Engineer: How does an antibody grip a surface where exposed hydrophobic side chains sit among charged ones? That is the problem posed by this site on the DUF6894 domain-containing protein from Rhizobium sp. NFR07.

The target sequence is: MQIFHFNVIYPNKIIPDLEGSAFSDHADAQREAFRSLCSIVANDVEKGRRIEVRQIDVLAPDGSKLHSVTLAELITAVVPFDDDLFFSEVAEQLTRTGELDA

The starting Fv is: VH: QVQLVQSGAEVKKPGSSVKVSCKASGGILLPHYISWVRQAPGQGLEWMGWINPFLDKTNYAQKFQGRVIITADESSNTAYMELNSLKSEDTAVYYCAKIYLEITLSPDFSYYFYLDIWGQGTMVTVSS VL: DIVLTQTPLSLPVSLGDQASISCRSSQSVVSGYVENGLHWYLQKPGQSPKLLIYKVSNRASGVPDRFSGSGSGTDFTLKISRVEAEDLGVYFCSQGGPGLRSTFGAGTKLELK

Co-folded model of the target and the binder:
Amino acid sequence: MQIFHFNVIYPNKIIPDLEGSAFSDHADAQREAFRSLCSIVANDVEKGRRIEVRQIDVLAPDGSKLHSVTLAELITAVVPFDDDLFFSEVAEQLTRTGELDA
Amino acid sequence: QVQLVQSGAEVKKPGSSVKVSCKASGGILLPHYISWVRQAPGQGLEWMGWINPFLDKTNYAQKFQGRVIITADESSNTAYMELNSLKSEDTAVYYCAKIYLEITLSPDFSYYFYLDIWGQGTMVTVSS
Amino acid sequence: DIVLTQTPLSLPVSLGDQASISCRSSQSVVSGYVENGLHWYLQKPGQSPKLLIYKVSNRASGVPDRFSGSGSGTDFTLKISRVEAEDLGVYFCSQGGPGLRSTFGAGTKLELK
């Protein structure tokens, strides 16, 4: 129905989506952008690569930015903020390795 | 930029159920926790629970455990709150709200959150 | 369970007055890894609540500088230096706690004398 372009944003480069893809509405395009971001991160983790992607920008055909889905949104969605035991265990493990001791 | 638009007012009989919808526009629900809060007439705000639509995980206030069901439908970009076994004291305006969450790494790991975008509210009246 | 006690519950004012609203928490706002989870919302007549102050003292976007928040530990205060008509409504303090649970004070109705 509508054409959207998904630019993948890294600290030092942008991978542009020159052709775009058709979606029924803005929300469908935004969900696909978020799922694509998840896939990039999952592949990096699986392959033992550093996660460097920062966001995917959803653009209209005229180049205007409609929305961004971010690495921060992905991380906050999957981190178990509702589990204080998990946080205390992970924080303790990090402290024992010296990563939190300055 | 993100807006939450809720379903219209409802009048219910005691013992019945109500299901309130909360549709996002200008953004998506998927990566965000959606909280539900109610306000009885002339009274304060009462947190009911939240959903994480990405994980399809919920957390309910103890008072509502067993009576409330919070769901999200990714394809319609809509969250729902269902309250069962209604009583007259359930008469209230029901709000959905998006949780804003920010992580702080320095000097120590911490986070904070608040309800940054609220729906317009849905009046639910329970009377015989 | 966290209990937030607001005082006063009703605050009659004249326009131009200073106003002060207190919120006392039954527990410190620091709990687990949640940093300063004490916030203030304003609900104007006929509207949904809207964030006013976050993390004790930070004004939300668009909030005039006549609003200020302060406090620590279990005692917190919201001040309005000169009340305007648009400030009338109900003010709620709120504490964000572990598990992303929200607790609200009973509210303070700021109303004309």

Analyst: It has to cover phenylalanines on helices and a loop while accommodating nearby arginines and acidic residues. Every structure and binding change here is a computer prediction, not a measurement. Numbering runs sequentially along each chain.

Engineer: The first round is heavy Y33T + L101F. Heavy Y33 grazes target T76, V79 and F81, while heavy L101 sits against T76 and F81. How does it fare?

Analyst: It comes out behind in the prediction, so the starting design remains the parent, our best so far. No reliable pose emerges. Shrinking one side chain and enlarging another may spoil the fit around target F81, but their effects can't be separated.

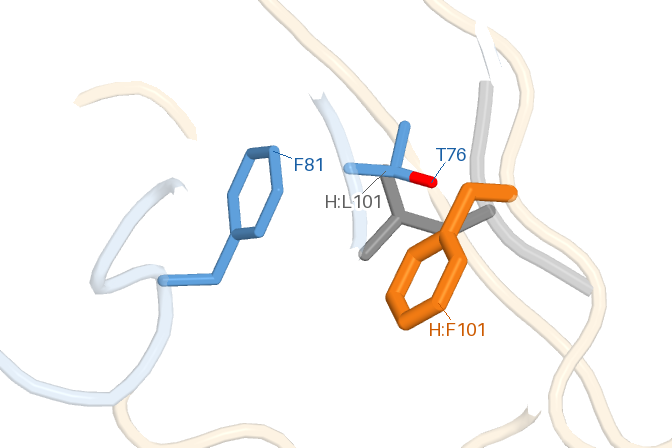
Heavy L101F overlaid on the parent's pose near target T76 and F81, with the old side chain gray, the new one orange and target residues blue. Here and below, any dashes link polar atoms that lie close in one sampled model; a bond that most other predictions lack is treated as absent in the text.

Engineer: What about heavy L30D + K57N? The leucine rests on target F34, and the lysine forms a salt bridge with target D82.

Analyst: That ranks far lower, with no dependable pose. Aspartate is a poor partner for an aromatic ring and asparagine can't form a salt bridge, so either could be responsible.

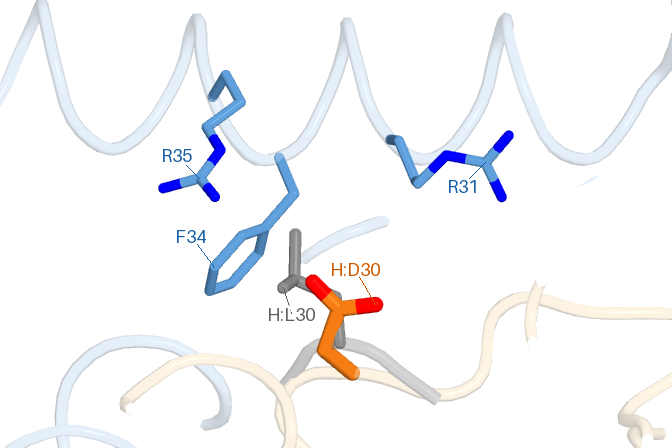
Heavy L30D overlaid on the parent's pose, with target R31, F34 and R35.

Engineer: Heavy F109, in CDR-H3, lies against target F87. What does heavy F109Y do?

Analyst: It is predicted to be damaging. The tyrosine still meets F87, so the contacts don't explain the drop. Its hydroxyl may be costly to bury in nonpolar surroundings.

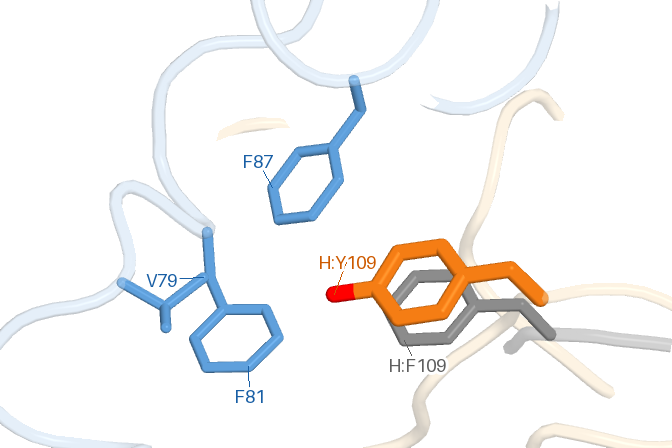
Heavy F109Y with target V79, F81 and F87.

Engineer: And light P98F, where the CDR-L3 proline touches target D84?

Analyst: It is predicted to be tolerated, ranking about level, and isn't kept. The ring spreads across target D82, D83 and D84. Light Y33 and G99 gain hydrogen bonds to the target backbone and heavy F54 reaches target L74, but heavy Y111 loses its bond to target F81. Those changes may offset one another.

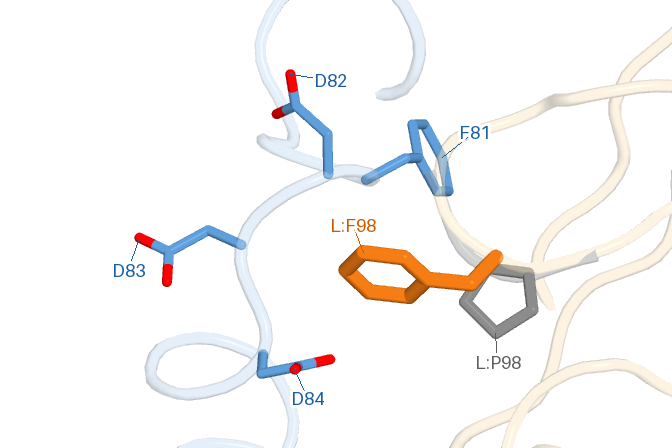
Light P98F with target F81, D82, D83 and D84.

Engineer: Next is heavy L30R alone, replacing the CDR-H1 leucine on target F34.

Analyst: It falls far behind in the prediction, and its placement is uncertain. Target R31 and R35 could repel an arginine, but aspartate here also belonged to a much weaker-ranking variant. The simpler inference is that F34 wants a nonpolar neighbor.

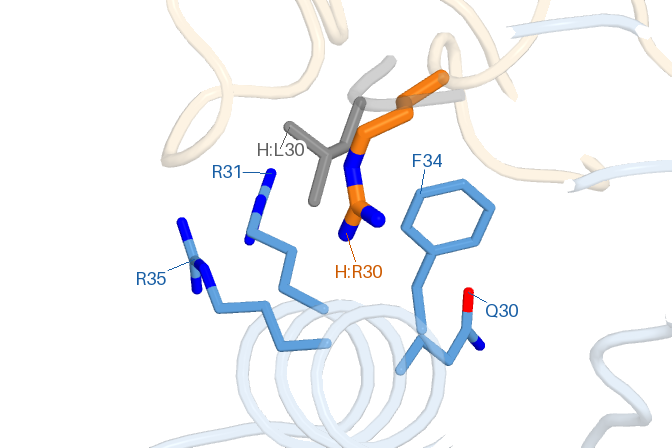
Heavy L30R with target Q30, R31, F34 and R35.

Engineer: Nearby, heavy I28 lies along target A27, Q30 and R31. How does heavy I28W compare?

Analyst: It ranks lower. Tryptophan keeps those contacts, reaches target F34 and adds a backbone hydrogen bond with Q30, but heavy L30 loses its hold on F34. The large ring apparently displaces a useful neighbor.

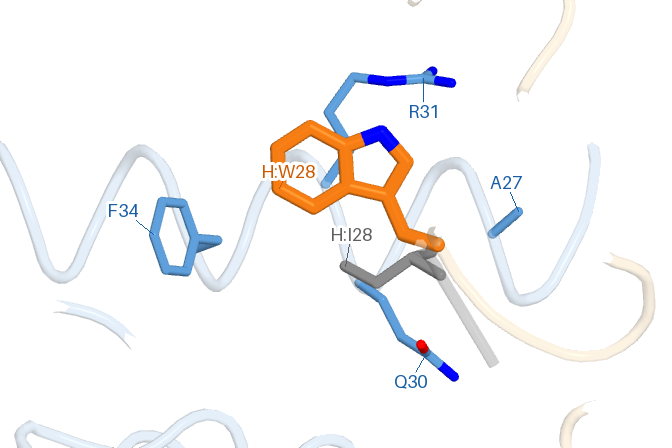
Heavy I28W with target A27, Q30, R31 and F34.

Engineer: Now take heavy L55K + F109Y. The leucine only brushes target A77 and V78, and the phenylalanine contacts target F87.

Analyst: The pair is predicted to be very damaging and yields no trustworthy pose. Since F109Y alone costs less, lysine probably adds harm, perhaps by bringing charge to a hydrophobic patch.

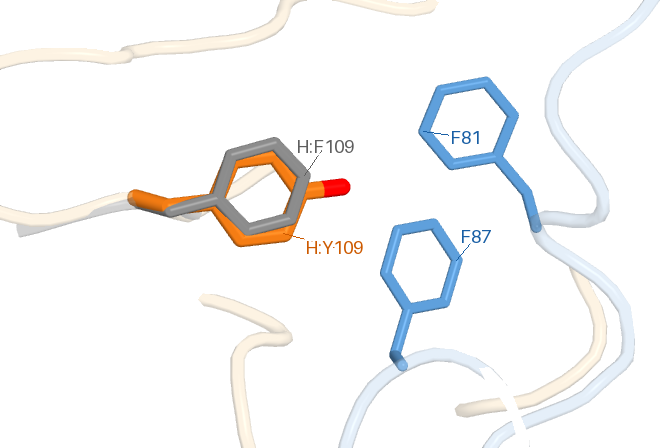
Heavy F109Y overlaid on the parent's pose, with target F81 and F87.

Engineer: Heavy F54, in CDR-H2, nestles among target F34, C38, A77 and V78. What happens with heavy F54A?

Analyst: It ranks far lower, and the model can't place it confidently. A methyl group can't fill the ring's space, which suggests that F54 is a hydrophobic anchor.

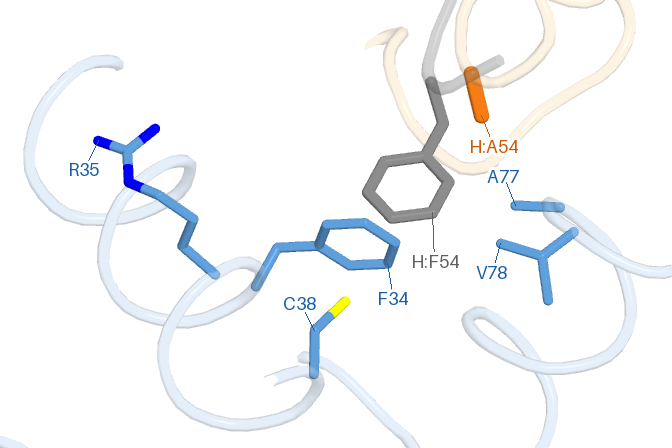
Heavy F54A with target F34, R35, C38, A77 and V78.

Engineer: What of heavy I28E + Y111H? The isoleucine covers target A27, Q30 and R31. The tyrosine leans on target F81 and hydrogen-bonds to its backbone.

Analyst: They come out far behind in the prediction, without a settled pose. Both give up nonpolar surface, and any attraction between glutamate and R31 seems not to compensate. Neither can be blamed alone.

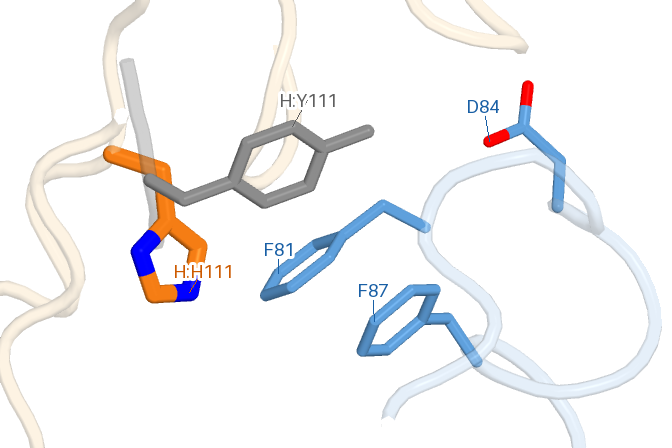
Heavy Y111H overlaid on the parent's pose, with target F81, D84 and F87.

Engineer: Heavy K57H replaces the CDR-H2 lysine salt-bridged to target D82. Where does that land?

Analyst: It ranks higher and becomes the parent. Histidine both hydrogen-bonds to D82 and packs against it, and heavy N59 bonds to D82 too. Heavy Y33 now rests on target F81 and bonds to the V79 backbone, although heavy P31 loses target E73 and heavy Y111 loses its backbone bond. A shorter, stiffer side chain may let this loop seat more closely.

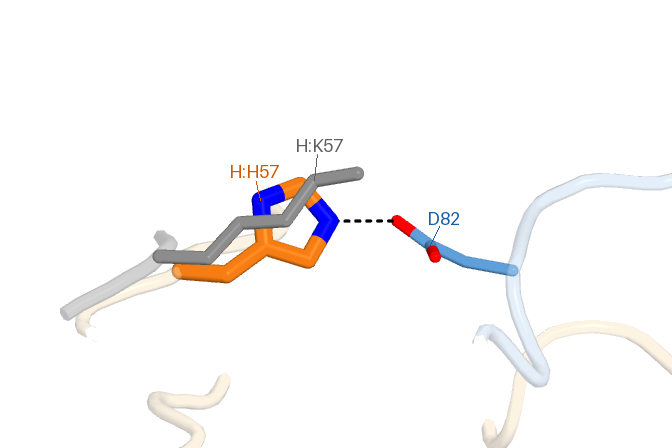
Heavy K57H with target D82.

Engineer: On that parent, consider heavy F54Y + L55M. The phenylalanine now contacts target F34, R35, C38, A77 and V78, and the leucine contacts V78.

Analyst: The variant comes out behind in the prediction. Methionine keeps V78, but tyrosine loses R35 and C38. Also gone are heavy E74's salt bridge to target R35 and light G99's backbone bond to target F81. The hydroxyl may shift the anchoring ring, though methionine could contribute.

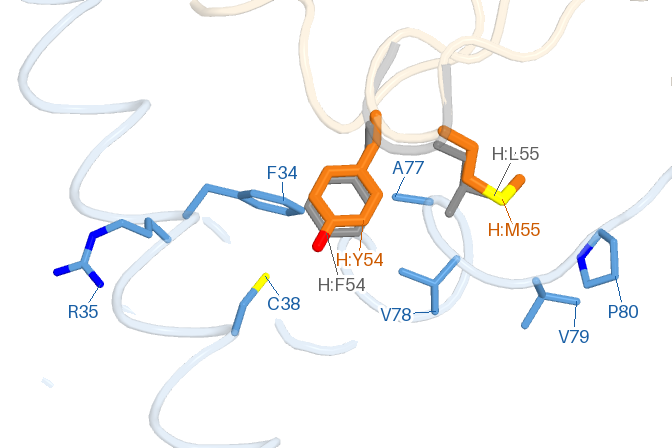
Heavy F54Y + L55M with target F34, R35, C38, A77, V78, V79 and P80.

Engineer: Heavy D108G + S110Y changes CDR-H3 residues that have no steady contact with the target. What follows?

Analyst: The pair is predicted to be advantageous and is carried forward. Glycine just skims target T95, and tyrosine makes no lasting contact. Between them, however, heavy F109 gains packing on target F86 and A91 and a backbone hydrogen bond with T95. The loop probably presents that ring better, though neither substitution can be credited separately.

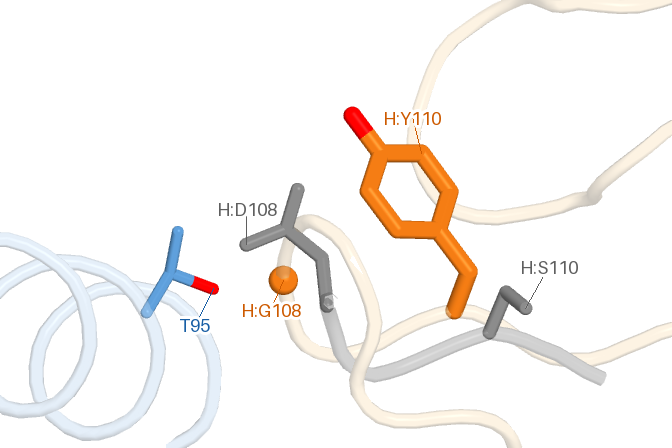
Heavy D108G + S110Y with target T95.

Engineer: Then comes heavy Y33H + heavy P107R + light S102T. The tyrosine contacts target F81 and bonds to the V79 backbone, the proline grazes target T95 and E99, and the serine has no consistent partner.

Analyst: This ranks higher, and all three enter the parent. Histidine stays on F81 without the backbone bond, arginine only brushes T95, and threonine makes no steady contact. Heavy F109 also reaches target V79. That may help, but the contacts don't reveal which substitution matters.

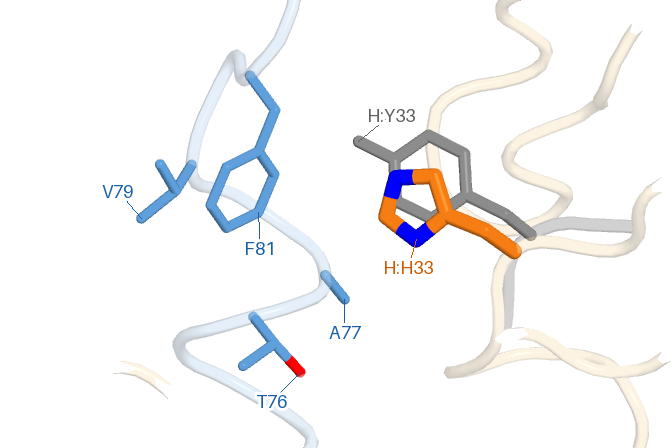
Heavy Y33H with target T76, A77, V79 and F81.

Engineer: And heavy L101Y + light G99T? The leucine packs against target T76 and F81, and the glycine shares a backbone hydrogen bond with F81.

Analyst: The variant ranks far lower and has no convincing pose, so the parent stays. Both aromatics tried at heavy 101 appear in lower-ranking pairs, hinting at limited room. Threonine could also disturb a backbone shape that glycine permits.

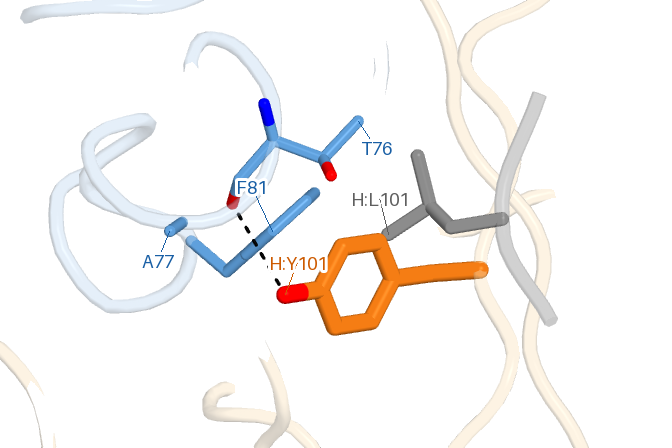
Heavy L101Y with target T76, A77 and F81.

Engineer: Which design is best overall?

Analyst: The one carrying heavy Y33H + K57H + P107R + D108G + S110Y and light S102T. It comes out far ahead of the start in the prediction, with a confidently modelled interface.

Its sequence is: VH: QVQLVQSGAEVKKPGSSVKVSCKASGGILLPHHISWVRQAPGQGLEWMGWINPFLDHTNYAQKFQGRVIITADESSNTAYMELNSLKSEDTAVYYCAKIYLEITLSRGFYYYFYLDIWGQGTMVTVSS VL: DIVLTQTPLSLPVSLGDQASISCRSSQSVVSGYVENGLHWYLQKPGQSPKLLIYKVSNRASGVPDRFSGSGSGTDFTLKISRVEAEDLGVYFCSQGGPGLRTTFGAGTKLELK

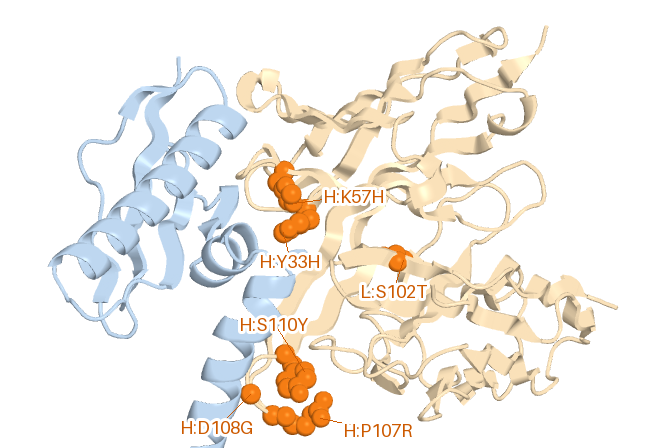
The final complex, with the target pale blue, the binder pale orange and side chains that differ from the start as orange spheres.

Engineer: So what does this target want from a binder?

Analyst: The predictions favor well-fitted hydrophobic side chains. Around target F34 and its helix, that means phenylalanine at heavy 54 and aliphatic residues at heavy 28 and 30. Target F81 is enclosed by heavy H33, L101, I103 and Y111 and light L100, with light G99 bonding to its backbone. Heavy F109 covers target V79, F86, F87 and A91, apparently helped by its loop neighbors.

Polar partners complete the fit: heavy H57 and N59 for target D82, with histidine favored over lysine, and framework heavy E74 for target R35. The predictions disfavor charge at heavy 30, excess bulk at heavy 28, alanine at heavy 54 and a hydroxyl at heavy 109. Less certainly, since these come only in pairs, they also argue against tyrosine at heavy 54, lysine at heavy 55 and aromatics at heavy 101.